The target is an acyl carrier protein from Bacillus, or possibly one domain of it.

Target sequence: MEIRNLSVNNLIEDITKMVVETLNLAEAPQHTEDLKTLGMDSLNTVSLIIKLEGCFNFEFDDHELHPKNFSTILNIIQLVENKISPK

Starting nanobody (VHH), numbered sequentially along the chain: QVQLVESGGGLVQAGGSLRLSCTASGYISEYQRTAWYRQAPGKERELVAAIYSGGSTNYADSVKGRFTISRDNTKNTVSLQMDSLKPEDTAVYYCNATVILRLVGEIFDFWGQGTQVTVSS

The predicted pose of the binder on its target:
């Protein structure tokens, strides 16, 4: 029987999976790869934002929603980590 | 892809100054640590100076008071001002930038190819 951990322990894997699903990719991209070259656009960015907010139970501030913030998986992980970190 | 590109190295006389710059390509909104390391022939690479996203700095004892690290977030650059240079400062200088993911406990390090600094007597 497999014991499942909550999302913090799997943050990188979960976010990577959400990006793969949102962009309908055949394989996981490198964490620093430019997602615009893989088909990221304004519509699927909104879809990804909704998934992230729902999965990790937070809301992005308006100034965080700049499209450049979602151009690499590594930066998306950094944004989510900053939102869910204890203060 | 994140790539770090150093510039500003060269030959200088003892007592002179140089300013190294390092620019990161690829989009990362914040590096938690950026640093300069150096490696002289036959020696291990050593930390010269580091600057953290909060603004704090750390310097090797051998360069305190002579070197100043600074960061320009609008240009995504880190610089090292090197004053009062000595022949002992001769080395290849490497730029390093680090993303630290505290909750997952992962560190992503990026390194430049290095720039030669030669200080003649």
């Amino acid at each position: 029987m497999e014991i499942r951990n909550l999302s913090v322990n799997n943050l990188i894997e979960d976010i990577t999976k959400m990006v793969v699903e949102t962009l309908n990719l055949a394989e996981a991209p490198q964490h620093t790869e430019d997602l615009k070259t893989l088909g990221m656009d304004s519509l699927n960015t909104v879809s990804l934002i909704i998934k992230l907010e729902g999965c990790f139970n937070f809301e992005f501030d308006d100034h965080e929603l700049h499209p450049k913030n979602f151009s690499t998986i590594l930066n998306i992980i950094q944004l989510v980590e900053n939102k869910i970190s204890p203060k | 892809q994140v790539q770090l590109v150093e510039s500003g190295g060269g030959l200088v006389q003892a007592g002179g100054s140089l300013r190294l710059s390092c620019t990161a390509s690829g989009y990362i909104s914040e590096y938690q640590r950026t640093a300069w390391y150096r490696q002289a022939p036959g020696k291990e690479r050593e930390l010269v100076a580091a600057i953290y996203s909060g603004g704090s700095t750390n310097y090797a004892d051998s360069v305190k008071g002579r070197f100043t690290i600074s960061r320009d977030n609008t240009k995504n650059t880190v610089s090292l001002q090197m004053d009062s240079l000595k022949p002992e400062d001769t080395a290849v200088y490497y730029c390093n930038a680090t993303v630290i993911l505290r909750l997952v406990g992962e560190i992503f390090d990026f390194w430049g190819q290095g720039t030669q600094v030669t200080v003649s007597s």

Nothing here was measured: all structures and all effects on binding are a model's predictions.

The variant Ser29Asn + Leu103Gln is inferior by the score to the starting design, which remains the baseline. In that design, Ser29 of CDR1 hydrogen-bonds to the target's Asn75, and Leu103 of CDR3 lies against the target's Val8, Glu81, Ile84 and Ser85. The model cannot place the variant reliably. A polar amide may suit the partly hydrophobic site of Leu103 poorly, but the effects of the two edits cannot be separated.

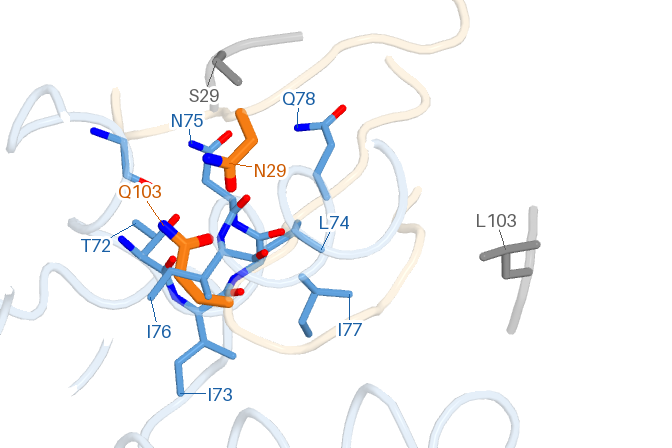
Ser29Asn + Leu103Gln laid onto the earlier design's pose near target Leu74, Asn75 and Gln78, with old side chains gray, new ones orange and target residues blue. The close-ups each come from a single predicted structure, whose polar contacts are dashed; some don't hold up in repeat predictions, and the text doesn't count them.

With Ser29Leu + Gly54Asp, predicted affinity rises, and both edits enter the baseline. Leu29 gives up the serine's side-chain hydrogen bond to target Asn75, keeps the backbone one, and reaches target Gln78 and Leu79. The binder also gains contacts from Tyr27, Val99 and Leu101 to target Asn75, Gln78 and Leu74, respectively. Position 54, in CDR2, makes no lasting contact before or after. Added nonpolar contact at position 29 is the likelier explanation, although neither edit is tested alone.

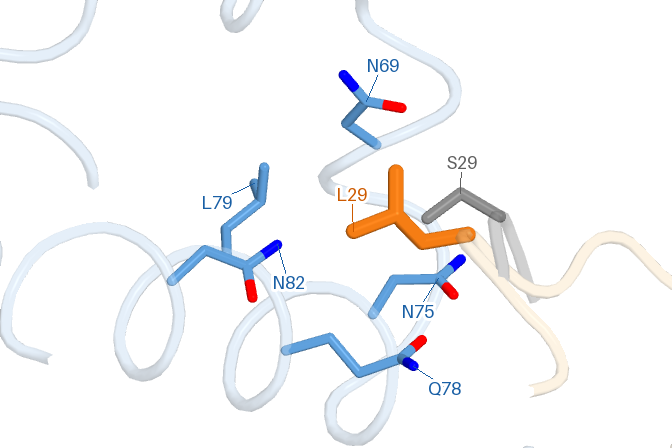
Ser29Leu with target Asn75, Gln78 and Leu79.

Ile28Asn makes the nanobody much less likely to bind, by the model. In the baseline, this CDR1 isoleucine rests against the target's Leu74, and with asparagine no dependable binding geometry emerges. An amide is probably a poor partner for leucine, which cannot replace the hydrogen bonds it would make with water.

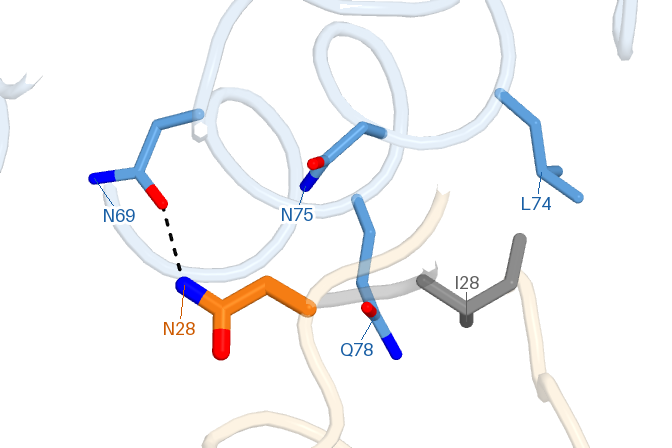
Ile28Asn with target Leu74, Asn75 and Gln78.

Leu103Ile leaves predicted affinity essentially unchanged, and the baseline keeps leucine. Either CDR3 residue touches the target's Glu81, Ile84 and Ser85 and makes a backbone hydrogen bond to Glu81. The site appears to accept an aliphatic side chain of this size wherever it branches.

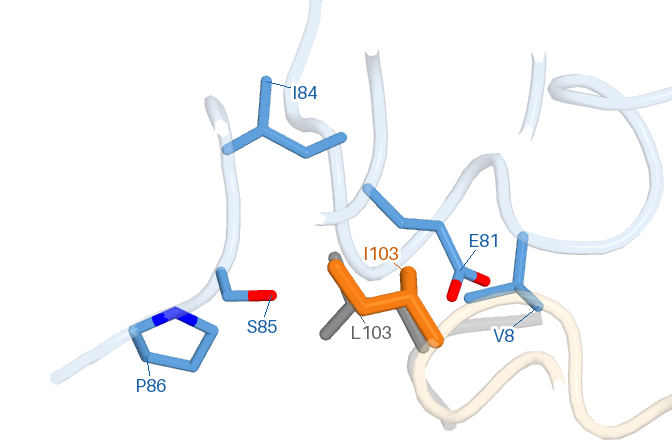
Leu103Ile with target Glu81, Ile84 and Ser85.

Predicted affinity falls sharply for Val99Asn. The baseline's Val99, in CDR3, sits against target Leu74 and Gln78, whereas the variant's placement is uncertain. Asparagine is not much larger than valine, so the likely fault is polarity introduced beside the target's leucine.

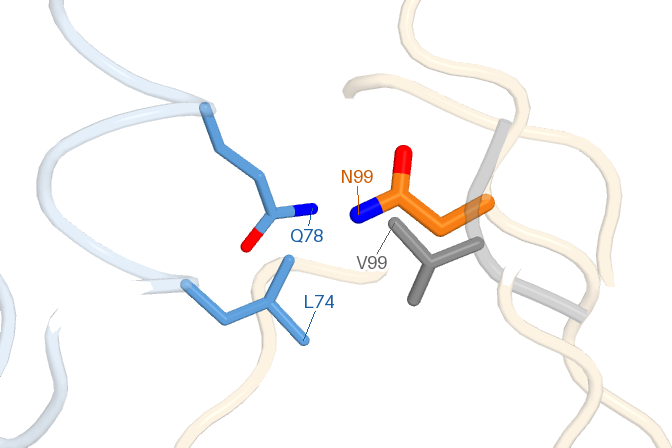
Val99Asn with target Leu74 and Gln78.

The Leu101Met variant is inferior by the score. Leu101 of CDR3 spans the target's Leu74, Ile77 and Glu81, and the model does not settle on a complex once it is replaced. Methionine is also hydrophobic, which suggests that shape matters here: its flexible, unbranched chain may fill the site less well.

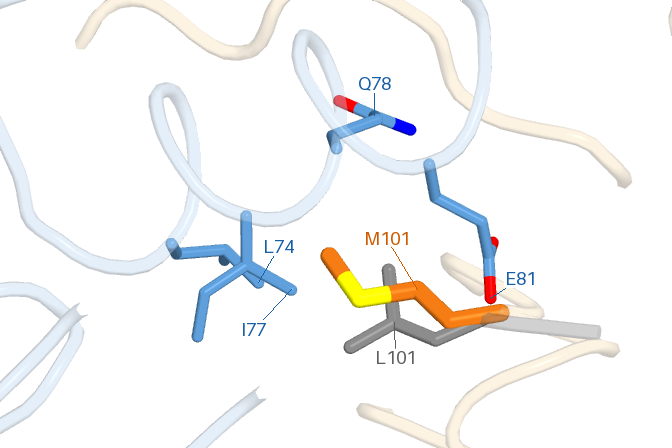
Leu101Met with target Leu74, Ile77, Gln78 and Glu81.

Tyr27His is less likely to bind than the baseline, by the model. The CDR1 tyrosine leans on target Lys68 and Asn75, hydrogen-bonds to Asn69, and makes a backbone hydrogen bond to Asn75. The histidine variant has no trustworthy pose to compare. Its smaller ring plausibly covers less surface and falls short of the target's Asn69.

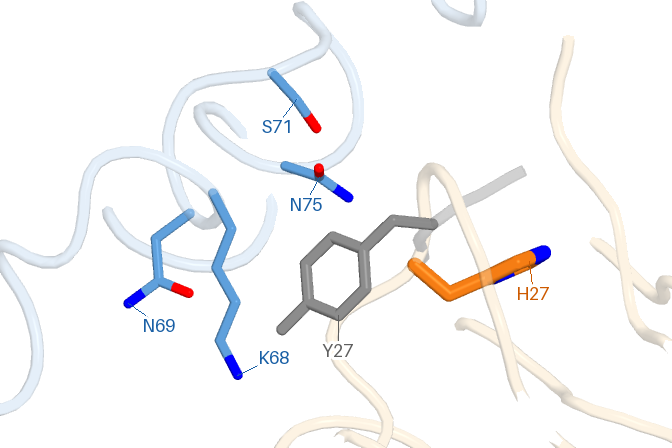
Tyr27His with target Lys68, Asn69 and Asn75.

For Ile28Pro + Leu29Ala, predicted affinity falls. The pair removes two adjacent CDR1 side chains, one touching target Leu74 and the other target Gln78 and Leu79, and the resulting complex is poorly defined. Proline restricts the backbone and alanine offers little surface, so either edit could contribute.

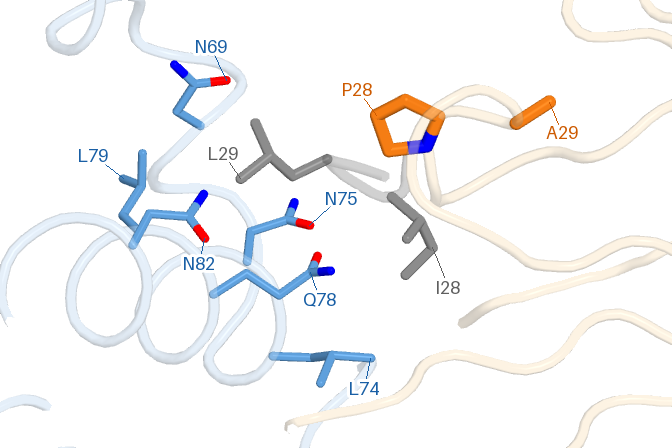
Ile28Pro + Leu29Ala laid onto the earlier design's pose near target Leu74, Asn75, Gln78 and Leu79.

By the score, Glu30Asp is inferior to the baseline. This CDR1 position keeps its charge and its backbone hydrogen bond to target Gln78, but the nearby binder residue Ile28 loses contact with target Leu74. The shorter side chain may shift the loop, though its own contacts do not explain the result.

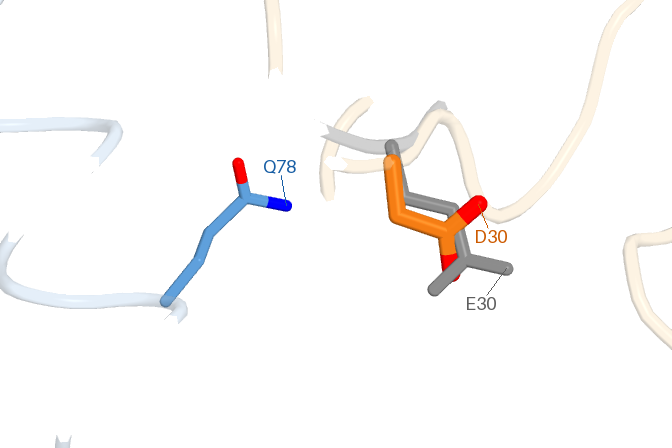
Glu30Asp with target Gln78.

Leu101Lys produces a large fall in predicted affinity. The leucine's contacts with target Leu74, Ile77 and Glu81 give way to an unresolved binding mode. Lysine could in principle pair with that glutamate, but holding a charge beside two hydrophobic target residues probably costs more. This would fit the milder penalty for uncharged methionine.

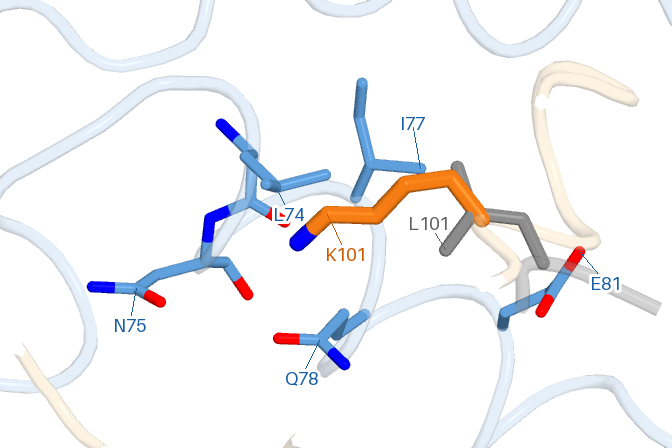
Leu101Lys laid onto the earlier design's pose near target Leu74, Ile77 and Glu81.

With Leu29Lys, the nanobody is less likely to bind, by the model. No firm prediction of the complex shows whether lysine retains the leucine's contacts with target Gln78 and Leu79. Its methylene groups might supply some nonpolar surface, but its charged tip is presumably a poorer match for the target's Leu79.

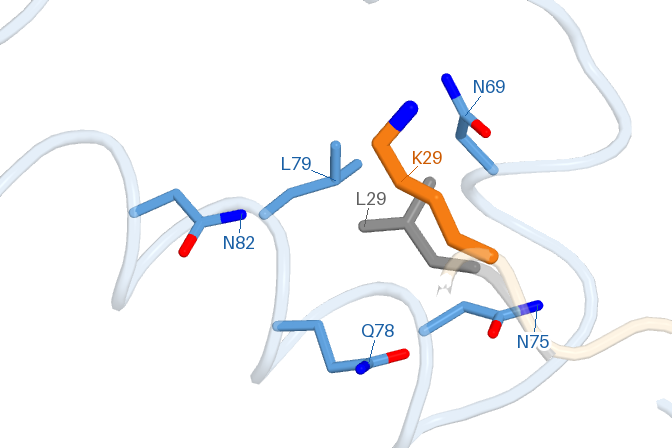
Leu29Lys with target Asn75, Gln78 and Leu79.

Leu29Ala on its own is far inferior by the score, and its position on the target is in doubt. A methyl group probably cannot reach target Gln78 and Leu79 as leucine does, and it cannot hydrogen-bond to target Asn75 as the original serine did. The penalty is greater than for Ile28Pro + Leu29Ala, a difference the contacts leave unexplained.

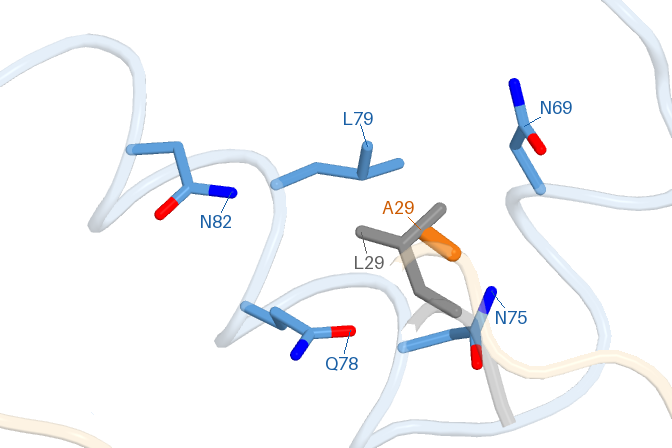
Leu29Ala with target Asn75, Gln78 and Leu79.

The variant Leu101Tyr + Phe108Val is much less likely to bind, by the model. In the baseline both CDR3 residues touch target Leu74, with Leu101 also meeting target Ile77 and Glu81, and Phe108 meeting target His31. The variant yields no convincing arrangement. Tyrosine may crowd one site while valine underfills the other, but the loss cannot be assigned to either edit.

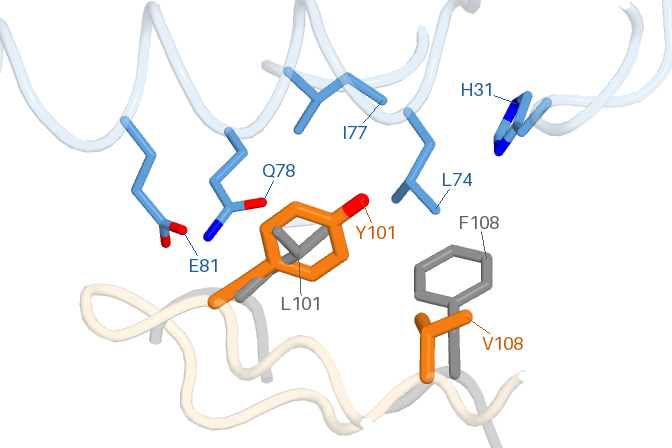
Leu101Tyr + Phe108Val with target His31, Leu74, Ile77 and Glu81.

Ile28Val lowers predicted affinity steeply and leaves the model unsure of the complex. Valine keeps the hydrophobic, branched character of the isoleucine that touches target Leu74 and is only one carbon smaller. Nonpolar chemistry alone therefore seems insufficient, and the extra carbon may be needed to reach the target or support CDR1.

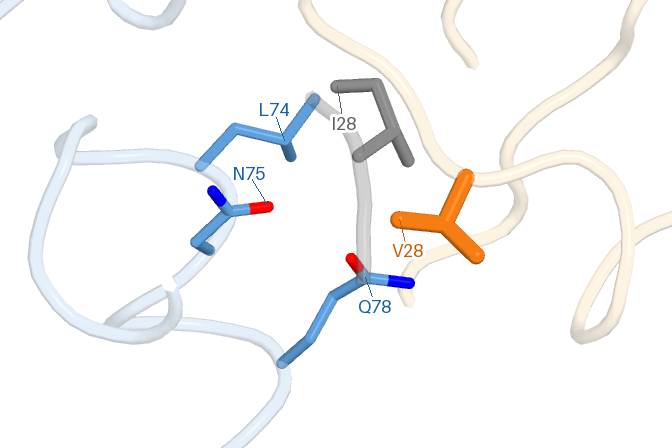
Ile28Val laid onto the earlier design's pose near target Leu74, Asn75 and Gln78.

The score ranks Tyr27Arg as far inferior to the baseline. The tyrosine's contacts with target Lys68, Asn69 and Asn75 have no reliable counterpart in the variant. Arginine removes the aromatic ring and would bring a positive charge near the target's Lys68, which may be why it fares worse than histidine.

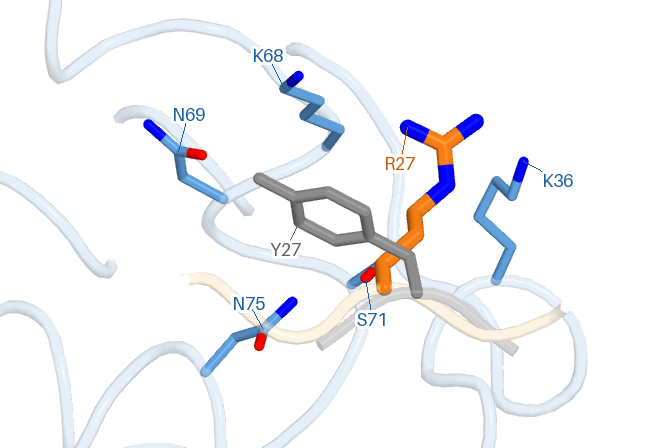
Tyr27Arg with target Lys68, Asn69 and Asn75.

Val104Lys is about as likely to bind as the baseline, by the model, and is not carried forward. The CDR3 valine touches target Leu11 and Ile12 and makes a backbone hydrogen bond to target Glu81, whereas lysine touches only target Asn9. The binder's Arg102 gains contact with target Glu81 and hydrogen bonds to that residue's backbone and to target Asn82. Meanwhile, the binder's Ile28 and Leu101 both lose target Leu74. These gains and losses appear to cancel.

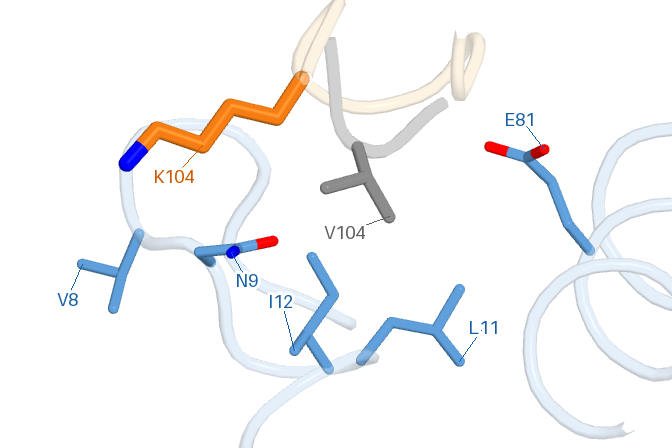
Val104Lys with target Asn9, Leu11, Ile12 and Glu81.

Under Ile28Phe, predicted affinity drops a long way. An aromatic ring replaces the isoleucine beside target Leu74, and the binding mode becomes indeterminate. With the valine and asparagine results, this suggests a tight requirement for both shape and hydrophobicity. Because Val104Lys loses the same contact without a net penalty, Ile28 may also matter for the conformation of CDR1.

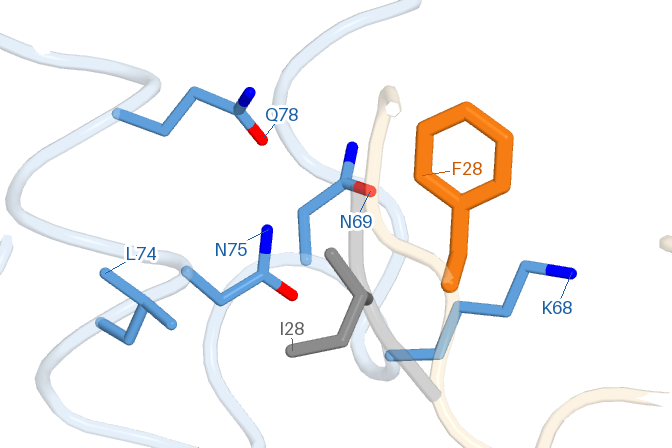
Ile28Phe with target Leu74, Asn75 and Gln78.

Gly105Pro is superior by the score and joins the baseline. Neither glycine nor proline at this CDR3 position holds a persistent contact with the target. Elsewhere in the binder, Arg102 gains side-chain contact and a salt bridge with target Glu81, Glu30 forms a salt bridge with target Lys87, and Val104 loses its backbone hydrogen bond to target Glu81. Proline presumably acts indirectly, stiffening the loop in a shape that presents its neighbors favorably.

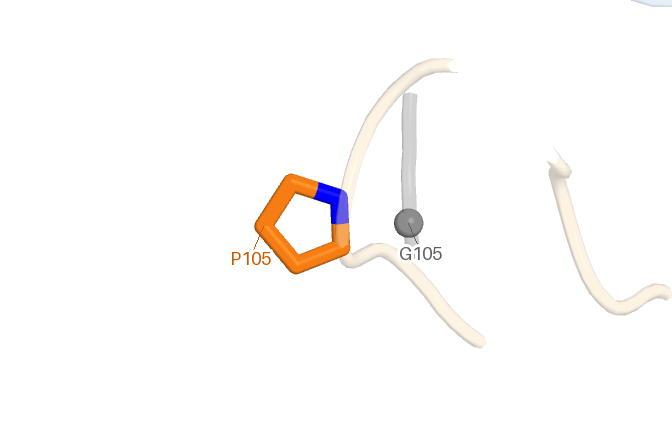
Gly105Pro, with no target residue close enough to be drawn.

Phe108Tyr raises predicted affinity and is added to the baseline. The CDR3 ring keeps its contacts with target His31 and Leu74, and tyrosine adds a hydrogen bond to His31. The binder's Arg102 loses its salt bridge to target Glu81. The benefit probably comes from giving the histidine a polar partner without sacrificing nonpolar contact with the leucine.

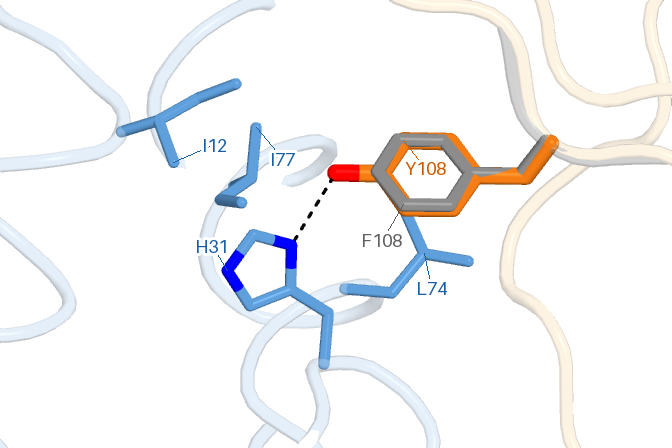
Phe108Tyr with target Ile12, His31, Leu74 and Ile77.

The best design overall carries Ser29Leu + Gly54Asp + Gly105Pro + Phe108Tyr. It is far superior to the starting design by the score, and its interface is predicted with moderate confidence.

Final sequence: QVQLVESGGGLVQAGGSLRLSCTASGYILEYQRTAWYRQAPGKERELVAAIYSDGSTNYADSVKGRFTISRDNTKNTVSLQMDSLKPEDTAVYYCNATVILRLVPEIYDFWGQGTQVTVSS

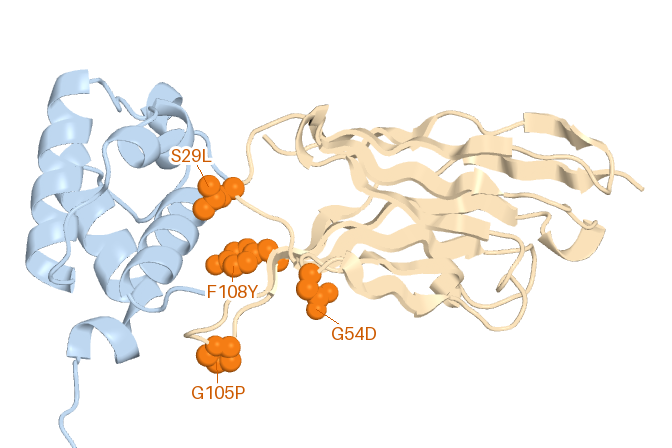
The whole final complex, with the target pale blue, the binder pale orange and side chains that differ from the start as orange spheres.

The predictions favor a binder that covers the target's helical surface from Leu74 to Glu81 with closely fitted hydrophobic side chains. In this nanobody, Ile28 and Val99 meet target Leu74, Leu101 meets target Ile77 and Glu81, and Leu29 meets target Gln78 and Leu79. Backbone hydrogen bonds from binder positions 27, 29, 30, 102 and 103 to target Asn75, Gln78 and Glu81 accompany this packing. On the flanks, the model prefers tyrosines that combine ring contact with a hydrogen bond, at binder position 27 for target Asn69 and at 108 for target His31.

Away from this center, the predictions favor proline at binder position 105 and glutamate over aspartate at 30, probably through loop shape. Binder position 103 accepts leucine or isoleucine against target Ile84, and 104 tolerates lysine. Salt bridges look less dependable as a design goal, since neither of those gained with Gly105Pro persists in the final complex.

The model disfavors asparagine at binder positions 28 and 99, positive charge at 27, 29 and 101, and smaller side chains at 27, 28 and 29. Even the hydrophobic swaps Ile28Val, Ile28Phe and Leu101Met lower predicted affinity, so the central positions appear to need the right shape as well as nonpolar chemistry.